A minibinder against ribosomal RNA small subunit methyltransferase A

The starting design is a helical minibinder of 91 residues that rests mainly through its second and third helices on the target, ribosomal RNA small subunit methyltransferase A. None of these binders has been made or tested, and all structures and binding effects are predictions.

Target sequence: MASIDGLPPLREVIRAHGLSAKKQLGQNFLLDLNLTAKIARLAGDLTNSDVLEVGPGPGGLTRGLLAEGARRVLAIEKDARCLPALAEVAAAWPGRLEVLNADALEVDVAARLTPPIRIVANLPYNVGTELLTRWLSSDWPPFWESLTLMFQKEVAERIVAKPGSKAYGRLALLSQWRTDPKIVLTLPPDAFTPPPSIHSAVVHFTRLEAPRHPADPKVLARVTAMAFNQRRKMLRSSLKGLVPDIETVLREAGIEPTQRAEEIPLEGFCALARRLAG

Starting design: MTYVEEVMEGMNPKQKVAYLKIRVNMKKEDYREVKSLYKEDKAKVKRNKGKVSKKTWEQQVKAAKEWKKLLISEKKQWKEAKEDLKEEKAK

Structure prediction before any mutation:
């Protein structure tokens, strides 16, 4: 069957360019082009969007994004070995793909892409979590409309976790405060080459126009950091150092001082943050 | 049973190592965030000395000390996560 873009299967591209996944770099490549096209569709309506792709590797997801109609793709790759393969993708899609060998955090994306902008990435999982935190902590509204990112399943579960679950914590609060994250696809290890040890998930984050509940970002970050440091302690104990009369402040925010951090919904933390800011 | 032990129940050794690596990275990021927040509070104390009421400045000093304790705790938890990973790899 002819490929969707006239380029060779990704396995052949990897072989032709001598691109082995490097364990030290945490590389796990998605070789199935039907799967990368599916992931591209899960990123949203691409036909009216510019896309920032971080860490395209040999270009499997890049090809899916272009085939699914992304208006333009800016692909930022630190691994220079991947550039020749990505150049072949750019040649197959004239005017639709720009490739930079750079650190994504150092590129002025707003100068190169036109809103609405969607970010899509299959990154080494530790790097992906760091970038997520950076993107979610930016000034609001950010330049991007959505994020579509791959994580280990356990990390994805933390991102979407609800109060009372084992996974509920600071990452859930950070992720759910100003975005609407959803797990849109679970991937078994054999979807990747080499296969990772555990399942992965694709998480789609829709940017909200405003926070779900008003709060000062720095105060909210401080409250949640202190509350979850020892997540099983009563909040009156874990937050003791914030203000002299923490129990009164907690009750005014609708929180029983004997409750633990894992029991408190996002609204509660935001209400607490508002009272502490005043 | 600890939270970590509950999550790892039923995992094989490779899955446990993979999970513990996630935990080390997450604790590292927690530590970095608290360190940044502490640095801001410490700078605030220095900047405001003699420029706010004595009562206000003393409250800011006390808050910075509490954040220092939190920073020490976050560093300890990150170190413990690294030790857990090392122990699991040794099996």
């Amino acid at each position: 069957m002819a490929s969707i873009d006239g380029l060779p299967p990704l396995r052949e591209v990897i072989r032709a360019h001598g691109l082995s996944a490097k364990k030290q770099l945490g590389q796990n490549f998605l070789l199935d082009l039907n799967l990368t096209a599916k992931i591209a569709r899960l990123a949203g309506d691409l036909t009216n969007s510019d896309v920032l792709e971080v860490g395209p590797g040999p270009g499997g997801l890049t090809r899916g994004l272009l085939a699914e109609g992304a208006r333009r793709v800016l692909a930022i790759e630190k691994d220079a070995r991947c550039l020749p393969a990505l150049a072949e993708v750019a040649a197959a899609w004239p005017g639709r793909l720009e490739v930079l060998n750079a650190d994504a955090l150092e590129v002025d994306v707003a100068a190169r892409l036109t809103p609405p902008i969607r970010i899509v990435a299959n990154l080494p999982y530790n790097v992906g979590t760091e970038l997520l935190t950076r993107w979610l902590s930016s000034d609001w509204p950010p330049f991007w409309e959505s994020l579509t990112l791959m994580f280990q399943k356990e990390v994805a579960e933390r991102i979407v976790a609800k109060p009372g679950s084992k996974a509920y914590g600071r990452l859930a609060l950070l992720s759910q405060w100003r975005t609407d994250p959803k797990i849109v696809l679970t991937l078994p290890p054999d979807a990747f080459t080499p296969p990772p040890s555990i399942h992965s998930a694709v998480v789609h984050f829709t940017r909200l126009e405003a926070p779900r509940h008003p709060a000062d970002p720095k105060v909210l970050a401080r409250v949640t950091a202190m509350a979850f440091n020892q997540r099983r302690k009563m909040l009156r104990s874990s937050l003791k150092g914030l203000v002299p009369d923490i129990e009164t402040v907690l009750r005014e925010a609708g929180i029983e001082p004997t409750q633990r951090a894992e029991e408190i919904p996002l609204e509660g933390f935001c209400a607490l943050a508002r009272r502490l800011a005043g | 049973m600890t939270y970590v032990e509950e999550v790892m129940e039923g995992m094989n050794p490779k899955q446990k190592v993979a999970y513990l690596k996630i935990r080390v990275n997450m604790k590292k990021e927690d530590y970095r965030e608290v360190k940044s927040l502490y640095k801001e509070d410490k700078a605030k104390v220095k900047r405001n000395k003699g420029k706010v009421s004595k009562k206000t400045w003393e409250q800011q000093v006390k808050a910075a000390k509490e954040w220092k304790k939190l920073l020490i705790s976050e560093k300890k938890q990150w170190k413990e996560a690294k030790e857990d990973l090392k122990e699991e790899k040794a099996k």

The binder's helix 1 touches target Lys166. Helix 2 runs from target Ile198 past Glu130 and sets acidic side chains against target Arg170 and Arg222. Helix 3 covers target Met226 and Asn229. Each step alters the template, meaning the best design so far, and is compared with it. Changes always refer to binder residues.

Q: Is A18G together with L37R worth making?

A: Probably not; binding is predicted to fall, and the template stays. Binder Ala18 lies against target Ile198, and binder Leu37 against target Ala221 and Arg222. The variant cannot be placed reliably, so its contacts are unknown. Glycine may loosen helix 2, and arginine may be repelled by target Arg222, but the two effects cannot be separated.

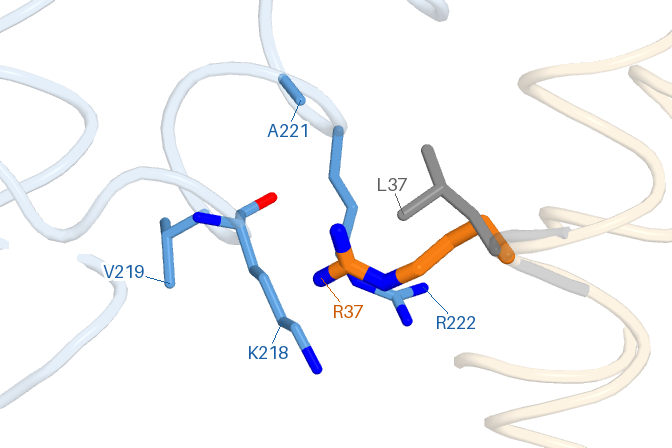
L37R laid onto the template's pose near target Ala221 and Arg222, with the old side chain gray, the new one orange and target residues blue. The close-ups each come from a single predicted structure, whose polar contacts are dashed; some don't hold up in repeat predictions, and the text doesn't count them.

Q: What is the expected effect of L37F on affinity?

A: A large predicted increase, and L37F enters the template. Like leucine, binder Phe37 rests on target Ala221 and Arg222 and makes a backbone hydrogen bond to the latter. The broader ring plausibly covers their nonpolar parts better. Elsewhere, helix 1 trades a hydrogen bond for more packing, binder Met26 leaves target Leu171, and binder Arg32 loses its salt bridge to target Glu130.

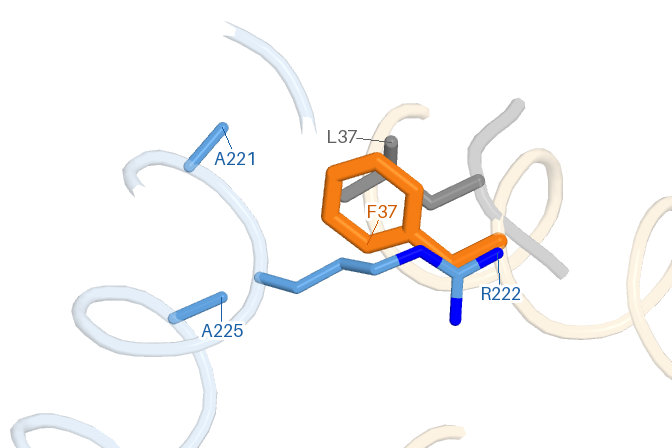
L37F with target Ala221, Arg222 and Ala225.

Q: Does the variant with A18K and W67F bind more tightly or more loosely than the template?

A: More loosely, by prediction, so it is set aside. Binder Lys18 reaches target Ser197 and Ile198, which alanine only grazes in this template. On helix 3, Phe67 keeps tryptophan's partners, target Arg222 and Met226, though its smaller ring may cover them less well. Binder Glu6 also loses its salt bridge to target Lys166, amid other small rearrangements. Either change could be responsible.

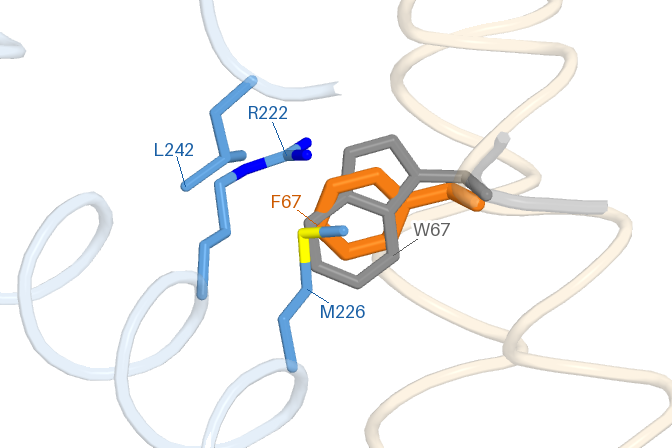
W67F with target Arg222, Met226 and Leu242.

Q: What consequence do D30F and V34Y have for binding?

A: Predicted binding becomes much weaker, and neither is kept. In helix 2, Tyr34 gains packing on target Ala225 and Asn229 and a hydrogen bond to the Ala225 backbone, where valine makes little contact. Binder Phe30 still lies against target Arg170, but the aspartate's salt bridge to it is gone, as is that of binder Glu74. Depriving this arginine of acidic partners may cost more than the new packing returns.

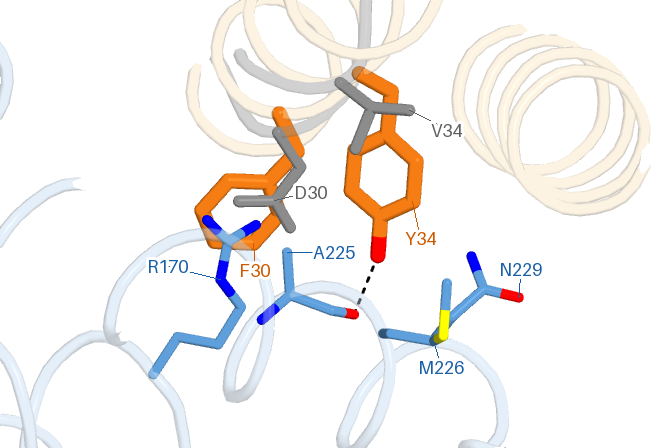
D30F and V34Y with target Arg170, Ala225 and Asn229.

Q: What is the verdict on A63V with E66K: tighter, looser or the same?

A: Tighter, as modelled, and both join the template. On helix 3, Ala63 only brushes target Gly241, whereas Val63 settles against target Leu242. Binder Glu66 rests on target Gly241, while Lys66 reaches target Met226, Leu239 and Lys240 and hydrogen-bonds to the backbone of Ser238 and Lys240. Binder Gln59 adds hydrogen bonds to the backbone of the same loop. Exposed carbonyls probably suit a donor such as lysine, though the gain belongs to the pair.

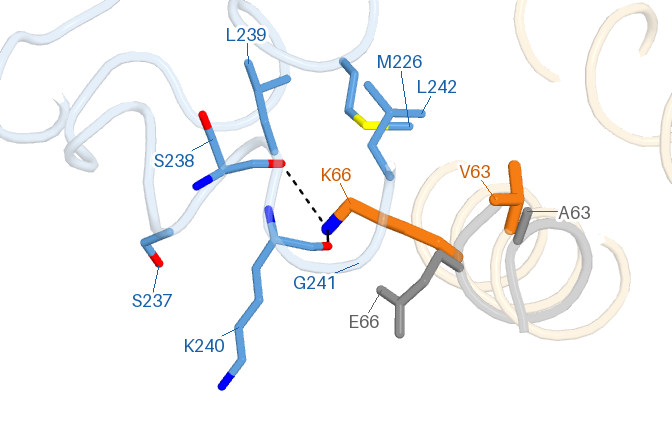
A63V and E66K with target Met226 and the stretch from Ser237 to Leu242.

Q: Is K14R with M26V an upgrade?

A: No, a predicted downgrade, so the template stands. Binder position 14 scarcely meets target Ser197 with either side chain. Further along helix 2, Met26 leans on target Arg158, which the shorter valine hardly reaches. That lost packing, along with valine's lower preference for helices, is a plausible cause.

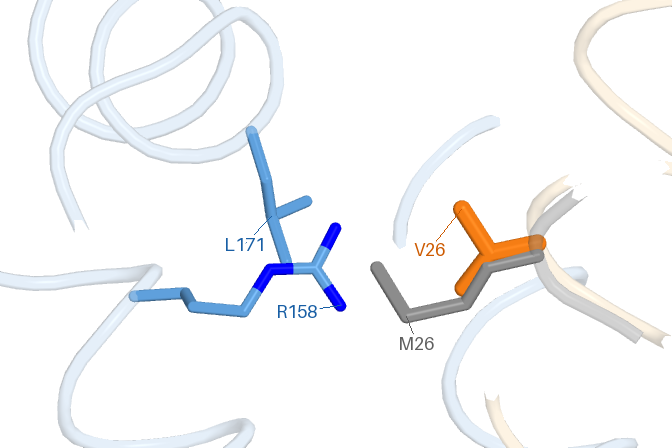
M26V with target Arg158 and Leu171.

Q: Would D41Q with K66E be worth it?

A: Probably not; binding is predicted to fall steeply, and both are dropped. In the template, binder Asp41 forms a salt bridge with target Arg222, and binder Lys66 donates hydrogen bonds to the target backbone. No dependable pose emerges for the variant. Chemically, glutamine lacks the charge for the first role and glutamate cannot fill the second, but their shares of the loss are unknown.

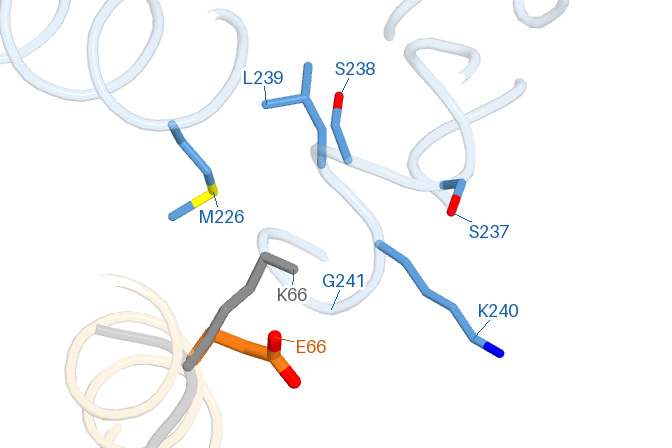
K66E laid onto the template's pose near target Met226, Ser238 and Lys240.

Q: What shift in affinity is expected from F37Y?

A: None to speak of is predicted, and the template keeps Phe37. Tyrosine sits on the same target residues, Ala221 and Arg222, which suggests that the ring matters and the hydroxyl adds little. Binder Lys66 loses its packing on target Leu239 and Lys240 without evident cost.

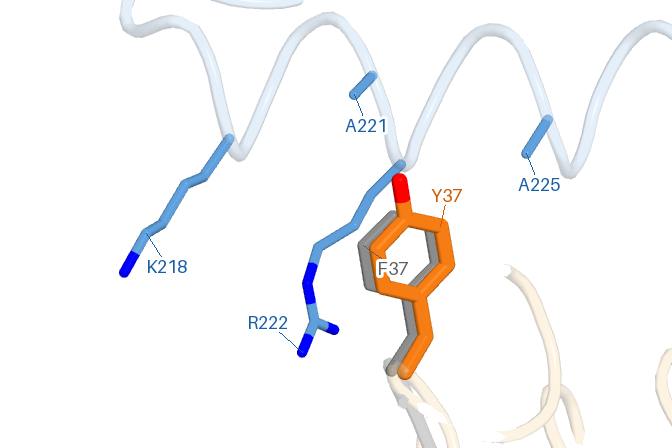
F37Y with target Lys218, Ala221, Arg222 and Ala225.

Q: With E33R and E74R, does the binder hold more tightly or more loosely?

A: Far more loosely in the prediction, so neither is carried forward. In the template, binder Glu33 pairs with target Arg170, and binder Glu74 hydrogen-bonds to target Asn229. The variant sits differently, with its Arg33 against target Lys78 and its Arg74 paired with target Asp103 and Glu106. Positive charges facing Arg170 likely disfavor the original pose, and new salt bridges elsewhere need not mean a better design.

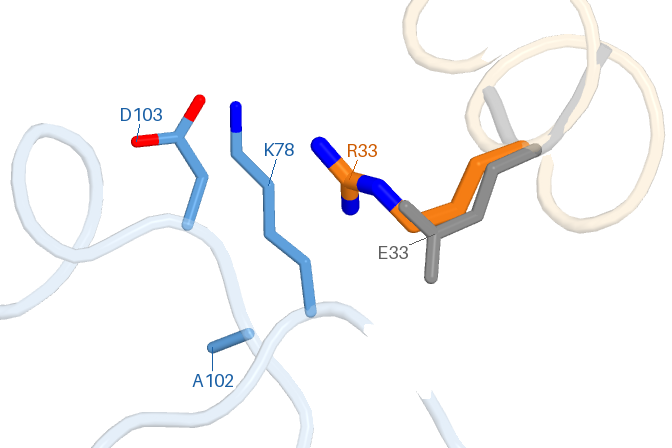
E33R with target Lys78, Ala102 and Asp103, the old binder laid onto the new pose.

Q: What do N25F and S73N do to binding?

A: Computed binding is about unchanged, and the template stays. Binder Phe25 keeps asparagine's contact with target Asn126 and adds target Thr129. Binder Asn73 packs against and hydrogen-bonds to target Asn229, which serine only skims in this template. The added contacts bring no clear benefit, and they do not show why.

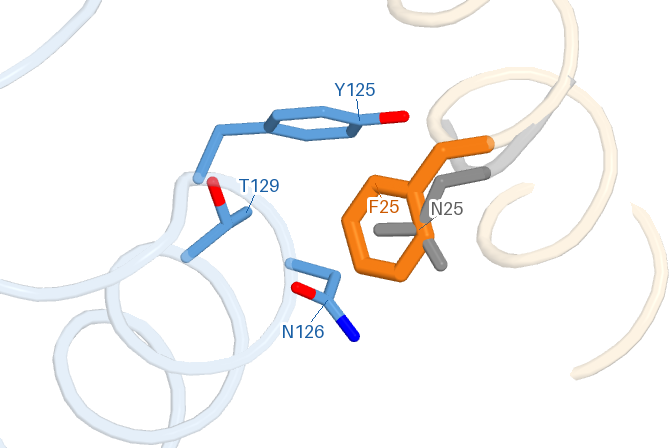
N25F with target Tyr125, Asn126 and Thr129.

Q: Tighter, looser or the same with Y19H and D41T?

A: Much looser, as predicted here, and the pair is discarded. In helix 2, His19 replaces tyrosine's packing on target Glu154 with a hydrogen bond, while Thr41 loses the salt bridge to target Arg222 and finds no lasting partner. The binder shifts, shedding packing at target Lys166, Ile198 and Leu239. The loss may reflect this wider disturbance more than any single contact.

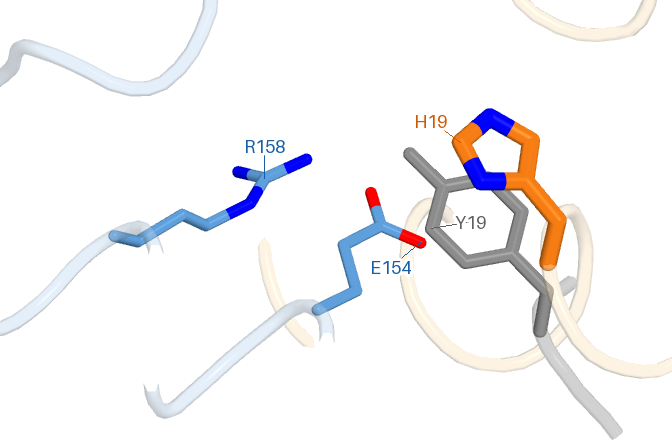
Y19H with target Glu154 and Arg158.

Q: Does N25F with D41A count as an upgrade?

A: No, it is a large predicted downgrade, and the template holds. Binder Phe25 adds target Tyr125 to the existing contact with Asn126. Binder Ala41 gives up the salt bridge to target Arg222, and binder Lys66 loses packing on target Leu239 and Lys240. Since N25F is tolerated alongside S73N, suspicion falls on D41A or the combination, but this step isolates neither change.

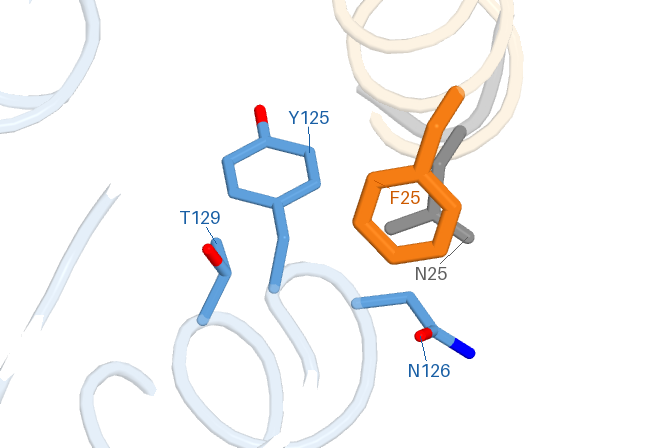
N25F beside target Tyr125, Asn126 and Thr129.

Q: Are E29L and L70V worth making?

A: Probably, yes. A gain in binding is predicted, and both enter the template. Binder Glu29 sits close to the like charge of target Glu130, whereas Leu29 nestles against target Thr129 and Glu130. On helix 3, Val70 keeps leucine's contacts with target Met226 and Asn229, while binder Lys66 loses some packing. Relief of charge repulsion is the likeliest explanation, although neither change is tried alone.

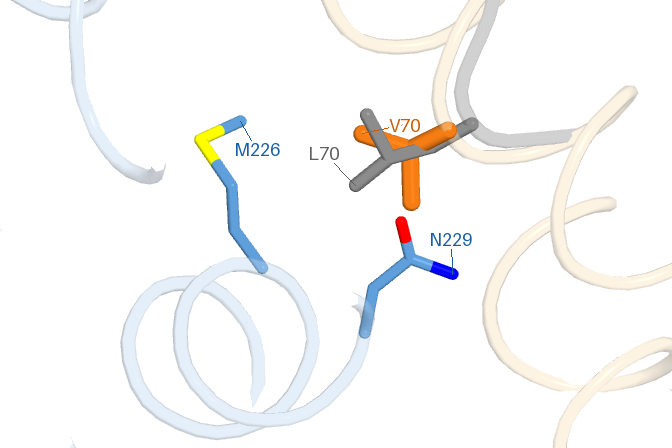
L70V with target Met226 and Asn229.

Q: What is the expected effect on affinity of D41A alone?

A: Next to none is predicted, so Asp41 remains in the template. Alanine loses the salt bridge to target Arg222 and makes no stable contact, while binder Gln59 gains packing on target Val243. The bridge thus looks dispensable in this template. The earlier losses involving position 41 may depend on the accompanying changes or on the older template.

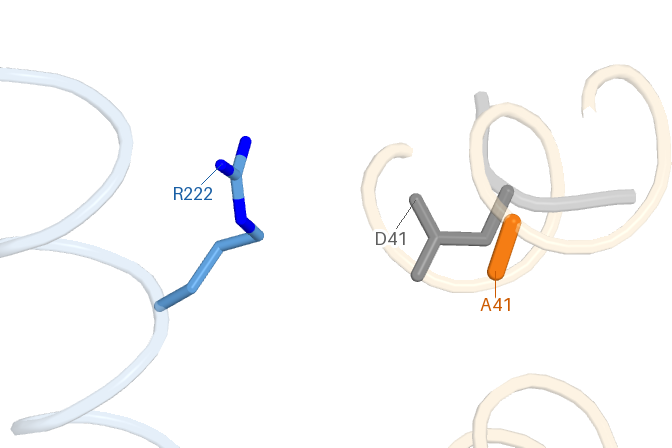
D41A with target Arg222.

Q: Do Y3W and M11Y make binding tighter or looser?

A: Neither; the variant is predicted to bind about as well and is not adopted. On helix 1, Trp3 covers target Lys166 and Ala167 as tyrosine does. In the binder's following loop, Met11 hardly meets target Glu154, while Tyr11 hydrogen-bonds to it and touches target Ile198. The contacts do not explain the lack of gain.

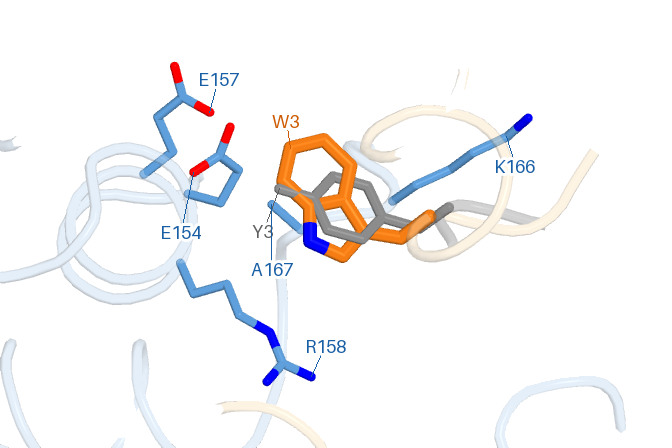
Y3W with target Glu154, Lys166 and Ala167.

The best design overall carries E29L, L37F, A63V, E66K and L70V. It is predicted to bind far better than the start, and its interface is modelled with confidence.

Final design: MTYVEEVMEGMNPKQKVAYLKIRVNMKKLDYREVKSFYKEDKAKVKRNKGKVSKKTWEQQVKVAKKWKKVLISEKKQWKEAKEDLKEEKAK

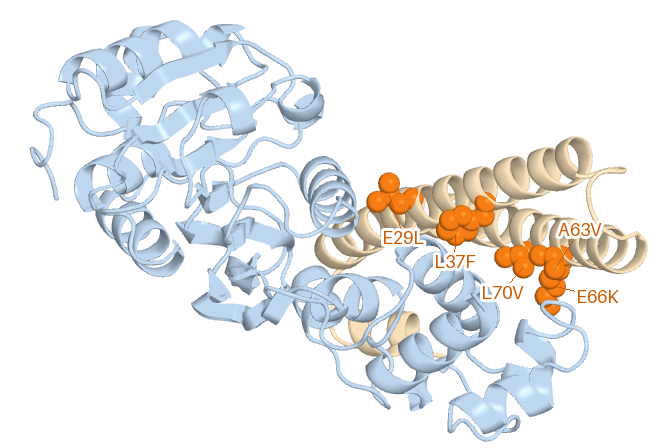
The whole final complex, with the target pale blue, the binder pale orange and the side chains that differ from the start as orange spheres.

The predictions favor an aromatic ring at binder position 37, against target Ala221 and Arg222. This is the only gain traced to a single change, and phenylalanine and tyrosine serve about equally. They also favor acidic side chains at binder positions 30, 33 and 74 around target Arg170. Paired changes support a nonpolar Leu29 on the binder beside target Glu130, and binder Val63 with the hydrogen-bond donor Lys66 along the target stretch from Ser238 to Leu242. On similarly paired evidence, binder Tyr19, Met26 and Trp67 are best left large.

The predictions disfavor positive charges facing target Arg170 or Arg222, and acids at binder positions 29 and 66. Binder Asp41 can give way to alanine in the final design, but keeping it is the cautious choice, because every pair of changes that removes it fares much worse. Extra contacts from binder positions 11, 25 and 73 bring no predicted gain in the combinations tried.